# Reshaping a nanobody against a CENP-V/GFA domain

The surface this nanobody covered combined strands bearing aromatic and aliphatic side chains with flanking loops, one of them rich in proline. It belonged to a CENP-V/GFA domain-containing protein from Hypocreomycetidae.

Target sequence: MDPNNVPYECYCHCGATAFKIHHPALKSTTSKPPAPVLSCDCSICAINGYLLIYVFRDQVEFIRGWDDLKNYEFASKTRDHKFCGVCGTSVAIDYRGLLKAGDVIGVNARVIQGVDIKTLNLEVFDGKAYQAQYNRQHK

Starting nanobody: EVQLVESGGGVVQPGGSLRLSCVASRIFEEGFFMAWYRQTPGNQRDWLATIKGGGSTEYADSVKGRFTVSRDNAKNTVYLQMNSLRPEDTALYYCRDLLFGYWGQGTLVTVSS

Predicted complex (target, then binder):
Amino acid sequence: MDPNNVPYECYCHCGATAFKIHHPALKSTTSKPPAPVLSCDCSICAINGYLLIYVFRDQVEFIRGWDDLKNYEFASKTRDHKFCGVCGTSVAIDYRGLLKAGDVIGVNARVIQGVDIKTLNLEVFDGKAYQAQYNRQHK
Amino acid sequence: EVQLVESGGGVVQPGGSLRLSCVASRIFEEGFFMAWYRQTPGNQRDWLATIKGGGSTEYADSVKGRFTVSRDNAKNTVYLQMNSLRPEDTALYYCRDLLFGYWGQGTLVTVSS
Repeated sequence: MDPNNVPYECYCHCGATAFKIHHPALKSTTSKPPAPVLSCDCSICAINGYLLIYVFRDQVEFIRGWDDLKNYEFASKTRDHKFCGVCGTSVAIDYRGLLKAGDVIGVNARVIQGVDIKTLNLEVFDGKAYQAQYNRQHK
Repeated sequence: EVQLVESGGGVVQPGGSLRLSCVASRIFEEGFFMAWYRQTPGNQRDWLATIKGGGSTEYADSVKGRFTVSRDNAKNTVYLQMNSLRPEDTALYYCRDLLFGYWGQGTLVTVSS
């Protein structure tokens, strides 16, 4: 674990799902820039309001309810868009160990406690290239 | 394994130039955000420059115009070109993966006559 990582508590709106992560600080408290939070512009992330940070699975402390989250898959079906079946919160993207970078989980920063969304270092991510096989329901 | 390795540090006279390299052992398919920092004894690491996957860059005021960050995608390498070096640029220089927070081991730059 990187010694400069900060612990964060995460839960869905109803609290059925809870976990802890360690991640670089999401807001600046010194002269250092905060870690970027990716605002993905692909259709699913735009619709669900995902603001993404990334952690490795072995750096997550799962407290409750992770295995009860519902999965939505589309296009290549290589990733699980996890949401709470009770309250509907879009919690995380589980890349299922399929990324070359390793066993990565993308966490929706909206579920991170103690974080003011308005202060995040938001960076746009080109997620539209990922949607080659996906059509919006309007087609 | 996940590792960042800096190289290219050394001793240079004031007004001189150096190019630092940072080689990453992994590529993250969903984003790229790399930065350079430096540290003097007794102080925290100071941010210098950032380069993003689309090629855009940002610089701290203290190095703007003198330092240039760049990337070679084929070699999975980020560079810091340092020109017009001053004695106050003497420091241990680090690269960092901003997405996951990993640091390299650092490479020492000494600017002295």

Residues are numbered sequentially along each chain, not by an antibody scheme. All structures and rankings came from computer predictions, and none was measured in an experiment. Each mutant was compared with the parent sequence, the top-ranked design up to that point.

## Mutant 1: E29H and L98I

Changing E29H in CDR1 and L98I in CDR3 made the design rank worse. The binder's Glu29 had rested against target Leu99 and Lys100 and hydrogen-bonded to the backbone of Lys100 and Ala101. Histidine kept only the packing on Lys100, while position 98 remained peripheral. The pose shifted and binder Phe28 lost contacts, suggesting that glutamate had helped anchor CDR1.

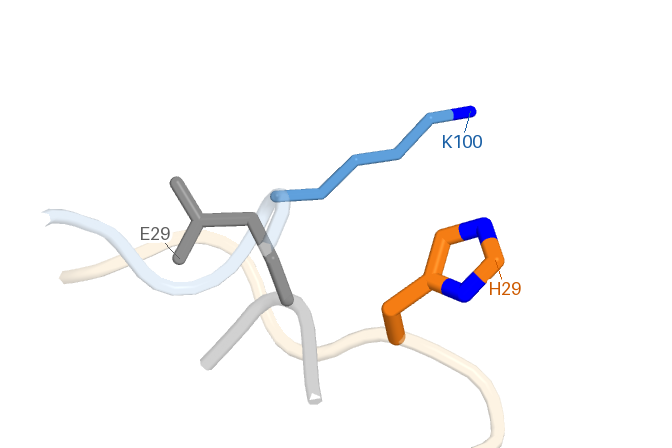
E29H beside target Lys100, with the old binder laid onto the new pose; the old side chain is gray, the new one orange and target residues blue. These views use one predicted model apiece and draw its polar contacts as dashes; the discussion ignores those that don't recur across predictions.

## Mutant 2: E30F and F33V

With E30F and F33V, both in CDR1, the mutant ranked better and became the parent sequence. Phe30 gave up glutamate's salt bridge to target Arg79 but spread across Tyr54, Tyr95, Leu99, Phe125 and Tyr130. Binder Val33 retained only target Pro36, losing Leu38 and Glu123. Fitting a ring into an aromatic patch probably outweighed these losses, though neither change was tried alone.

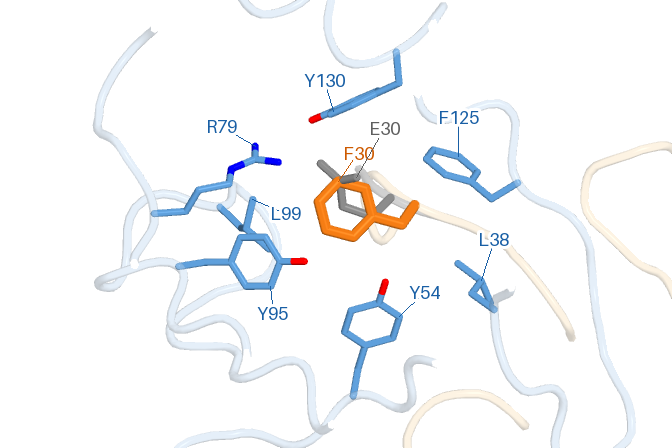
E30F among target Leu38, Tyr54, Arg79, Tyr95, Leu99, Phe125 and Tyr130.

## Mutant 3: R26S and Y102G

R26S in CDR1 and Y102G in CDR3 left the ranking about level. Serine largely gave up arginine's contacts with target Lys100 and Ala101, and glycine lost tyrosine's packing on Phe56 and hydrogen bond to Gln59. Neither large side chain seemed essential, but the parent sequence stayed.

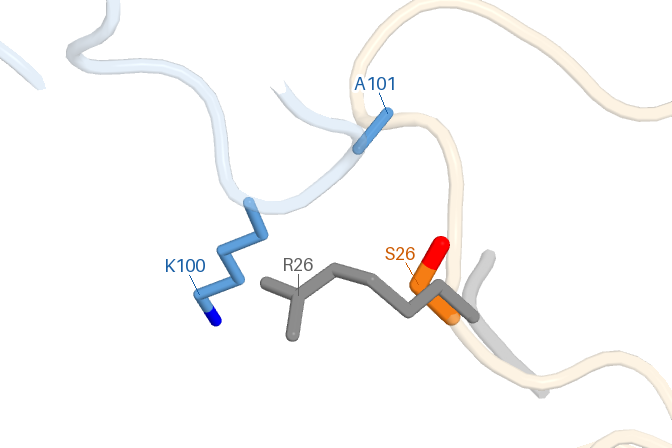
R26S near target Lys100 and Ala101.

## Mutant 4: E29M and F100H

The pairing of E29M with F100H in CDR3 ranked far worse. No reliable binding arrangement was predicted, so the new contacts were unknown. Methionine lacks the carboxylate that suited the target's Lys100–Ala101 backbone, and histidine is more polar than the phenylalanine that had covered target Tyr54, Val55, Phe56 and Val104. Either could have been responsible.

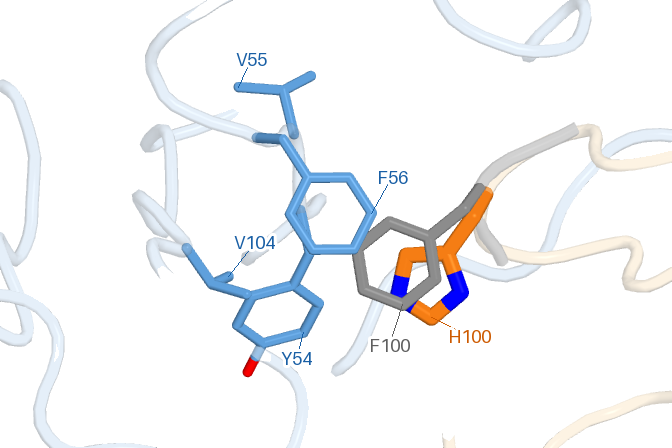
F100H laid onto the earlier pose, beside target Tyr54, Val55, Phe56 and Val104.

## Mutant 5: F30L and Y102F

A worse ranking followed F30L and Y102F. Binder Leu30 still reached target Tyr54, Tyr95 and Leu99, but not Phe125 or Tyr130, and the pose moved. Phe102 kept target Phe56 without the bond to Gln59. Since glycine had been tolerated at 102, the missing ring at 30 was the likelier cause.

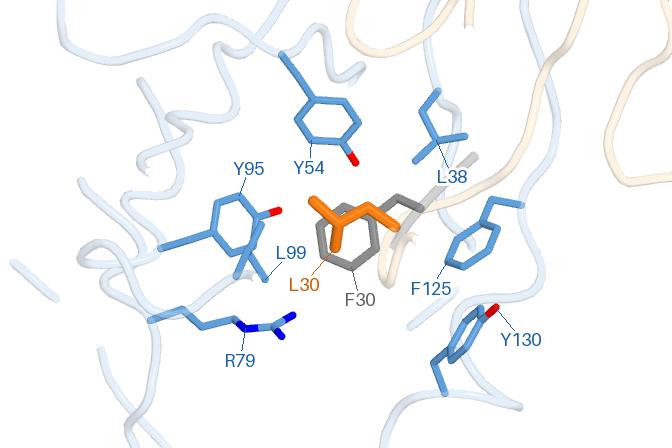
F30L facing the target patch around Tyr54, Tyr95, Phe125 and Tyr130.

## Mutant 6: F28I and L99R

This mutant, carrying F28I in CDR1 and L99R in CDR3, ranked about the same and was not kept. Ile28 lost the ring's contacts with target Tyr54 and Val104 and only grazed Ala101. Binder Arg99 kept its backbone hydrogen bond to target His23 and traded packing on Pro36 for a salt bridge to Glu123. Gains and losses may have cancelled.

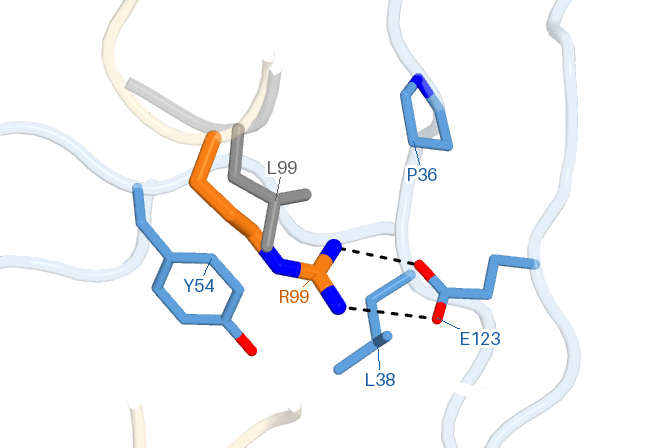
L99R with target Pro36, Leu38, Tyr54 and Glu123.

## Mutant 7: L99Y and Y102V

Two CDR3 changes, L99Y and Y102V, ranked better and were carried forward. Binder Tyr99 preserved leucine's contacts with target His23 and Pro36 and also reached Tyr54. Val102 lost the bond to target Gln59 and merely brushed Asp2 and Phe56. The added aromatic packing plausibly helped, as might new contacts from binder Ile27 to target Lys100 and Ala101.

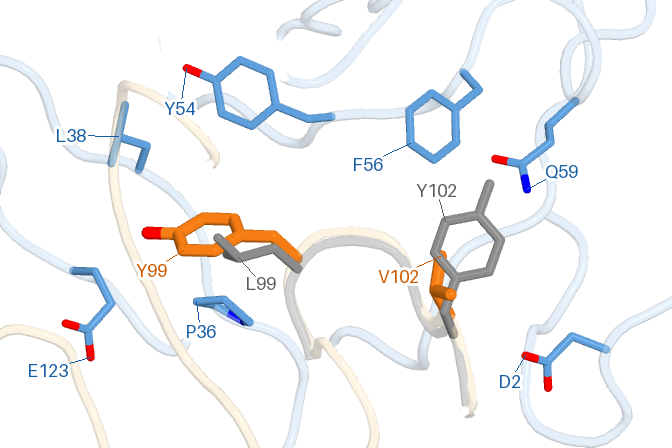
L99Y and Y102V with target Asp2, Pro36, Leu38, Tyr54, Phe56, Gln59 and Glu123.

## Mutant 8: F28L and F100D

Introducing F28L and F100D gave a far worse ranking and no dependable model of the complex. Both rings had lain against target Tyr54 and Ala101, with Phe100 also covering Phe56 and Val104. An aliphatic residue at 28 had been tolerated earlier, so suspicion fell on aspartate, whose charge would be costly to bury on this hydrophobic surface.

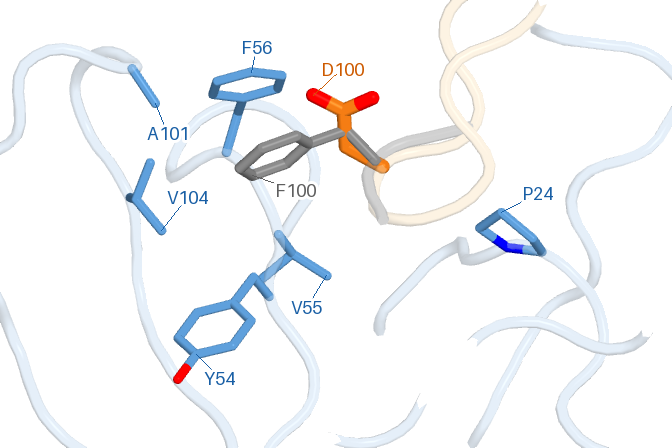
F100D laid onto the earlier pose, near target Tyr54, Phe56, Ala101 and Val104.

## Mutant 9: I27V, R96G and Y99D

Together, I27V in CDR1 and R96G and Y99D in CDR3 ranked far worse. Val27 loosened its hold on target Lys100 and Ala101. Gly96 lost arginine's hydrogen bonds to target Asn4 and Asn5 and its packing on Pro24. Asp99 made only glancing contact where tyrosine had engaged target His23, Pro36 and Tyr54. With three sites weakened, the blame could not be divided.

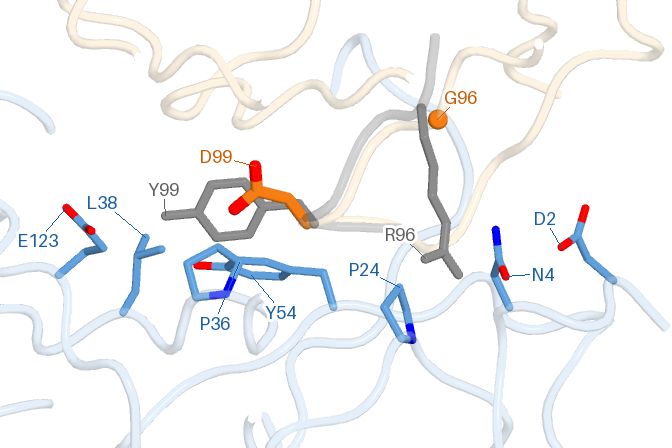
Y99D and R96G with target Asp2, Asn4, Pro24, Pro36, Leu38, Tyr54 and Glu123.

## Mutant 10: F30S and K52F

The design ranked worse with F30S and the CDR2 change K52F. Small, polar Ser30 left the aromatic patch nearly uncovered, just skimming target Phe125. Phe52 found target Pro33 but forfeited lysine's salt bridge to Glu123. Both losses probably mattered.

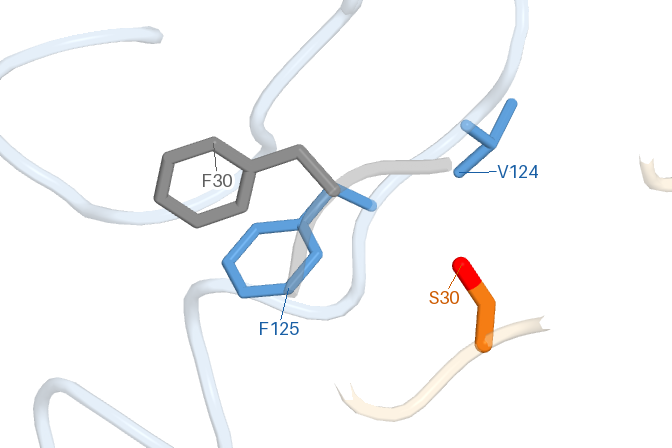
F30S near target Val124 and Phe125, with the old binder laid onto the new pose.

## Mutant 11: R26V and Y99F

R26V and Y99F made no real difference to the ranking, and the parent sequence remained. Val26 leaned on target Lys100 instead of Ala101. Binder Phe99 reproduced tyrosine's contacts and added target Leu38, suggesting that the ring mattered more than its hydroxyl.

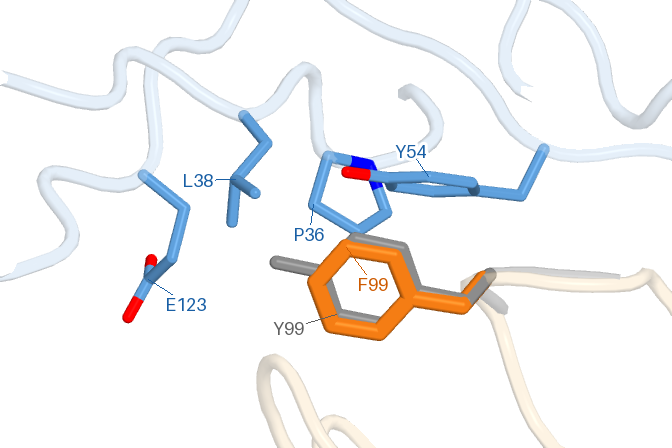
Y99F beside target Pro36, Leu38, Tyr54 and Glu123.

## Mutant 12: V33F, E58F and F100L

Combining V33F, E58F in CDR2 and F100L produced a mutant that ranked better and took over as the parent sequence. The restored Phe33 touched target Glu123 as well as Pro36. Binder Glu58 had lacked a steady partner, whereas Phe58 settled against target Pro33, a common ring-on-proline pairing. Leu100 released target Tyr54 and Ala101 but held Phe56 and Val104. Broader coverage of the proline-rich loop may explain the gain, though no change was isolated.

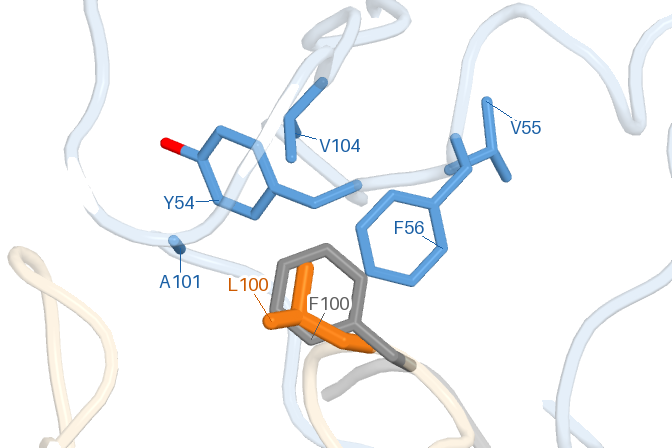
F100L against target Tyr54, Val55, Phe56, Ala101 and Val104.

## Mutant 13: F30S and Y99P

After F30S and Y99P, the design ranked far worse and could not be placed on the target with confidence. Serine removed the ring spanning the aromatic patch, and proline removed the one lying on target Pro36, Leu38 and Tyr54. Proline's rigid backbone may also have distorted CDR3.

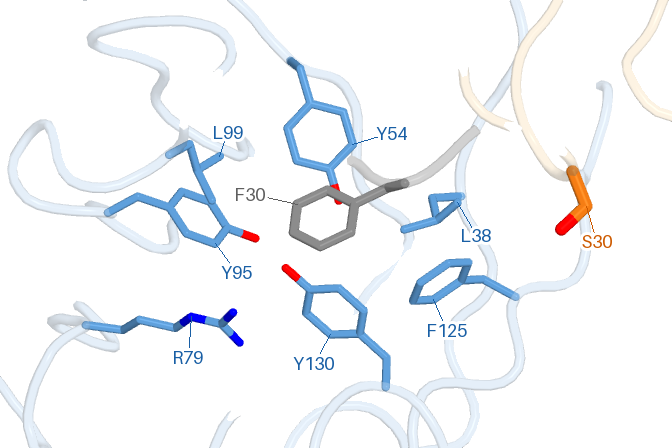
F30S laid onto the earlier pose, among target Leu38, Tyr54, Tyr95, Leu99, Phe125 and Tyr130.

## Mutant 14: F30I, F33V and F58I

Replacing three rings through F30I, F33V and F58I led to a far worse ranking. Ile30 kept target Leu38, Tyr54 and Tyr95 but lost Leu99, Phe125 and Tyr130. Val33 no longer reached target Glu123, and Ile58 fell away from Pro33. All three remained hydrophobic, so size and shape apparently counted too.

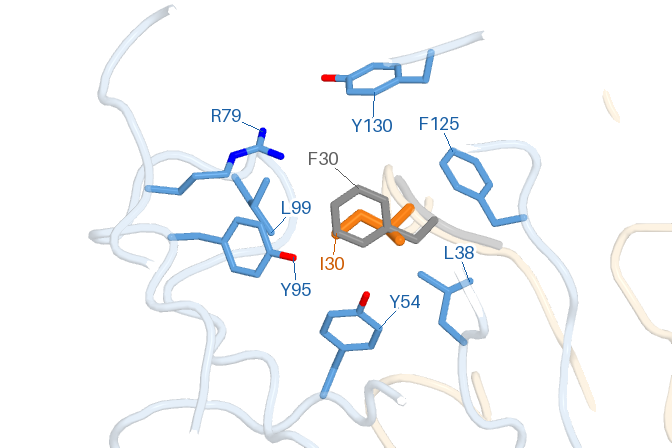
F30I facing target Leu38, Tyr54, Tyr95, Leu99, Phe125 and Tyr130.

## Mutant 15: F30L and L100Y

F30L with L100Y ranked worse. Leu30 held target Leu38, Tyr54 and Phe125 but dropped Tyr95, Leu99 and Tyr130. Binder Tyr100 added target Tyr54 and Ala101, while binder Phe28 lost those same partners. Leucine again seemed unable to span the patch, though the tyrosine may have contributed.

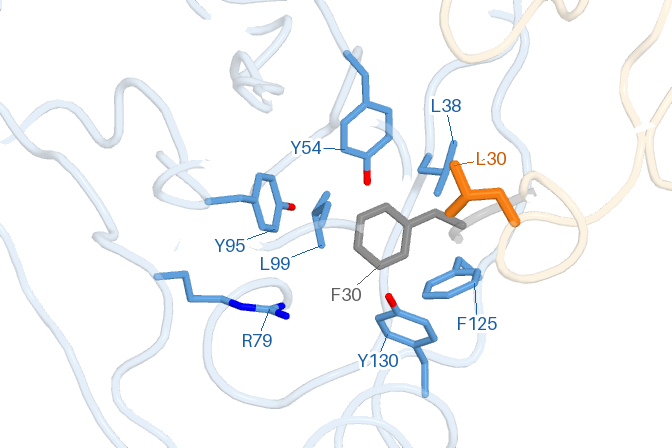
F30L within the target patch around Leu38, Tyr54, Tyr95, Phe125 and Tyr130.

## What the target wants from a binder

Mutant 12 was the best design overall and ranked far better than the start, with a confidently predicted interface. It carried E30F, E58F, L99Y, F100L and Y102V, with position 33 back at phenylalanine.

Final nanobody: EVQLVESGGGVVQPGGSLRLSCVASRIFEFGFFMAWYRQTPGNQRDWLATIKGGGSTFYADSVKGRFTVSRDNAKNTVYLQMNSLRPEDTALYYCRDLYLGVWGQGTLVTVSS

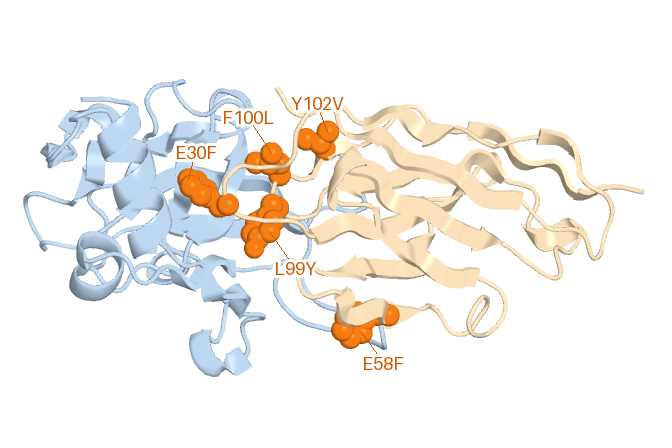
The whole final complex, with the target pale blue, the binder pale orange and side chains that differ from the start as orange spheres.

The predictions most consistently favored phenylalanine at binder position 30, spanning target Leu38, Tyr54, Tyr95, Leu99, Phe125 and Tyr130. In CDR3, they favored an aromatic residue at 99, over target Pro36 and Tyr54, and leucine or phenylalanine at 100, against Phe56 and Val104. Rings at 33 and 58 appeared to suit the proline-rich loop.

Around this core, the favored designs kept binder Glu29 on the target's Lys100–Ala101 backbone, Lys52 paired with target Glu123, and Arg96 bonded to the target's N-terminal loop. Binder positions 26 and 102 looked permissive.

Although changes always came in combination, the predictions argued against smaller side chains at 30, aspartate or proline at 99, and aspartate or histidine at 100.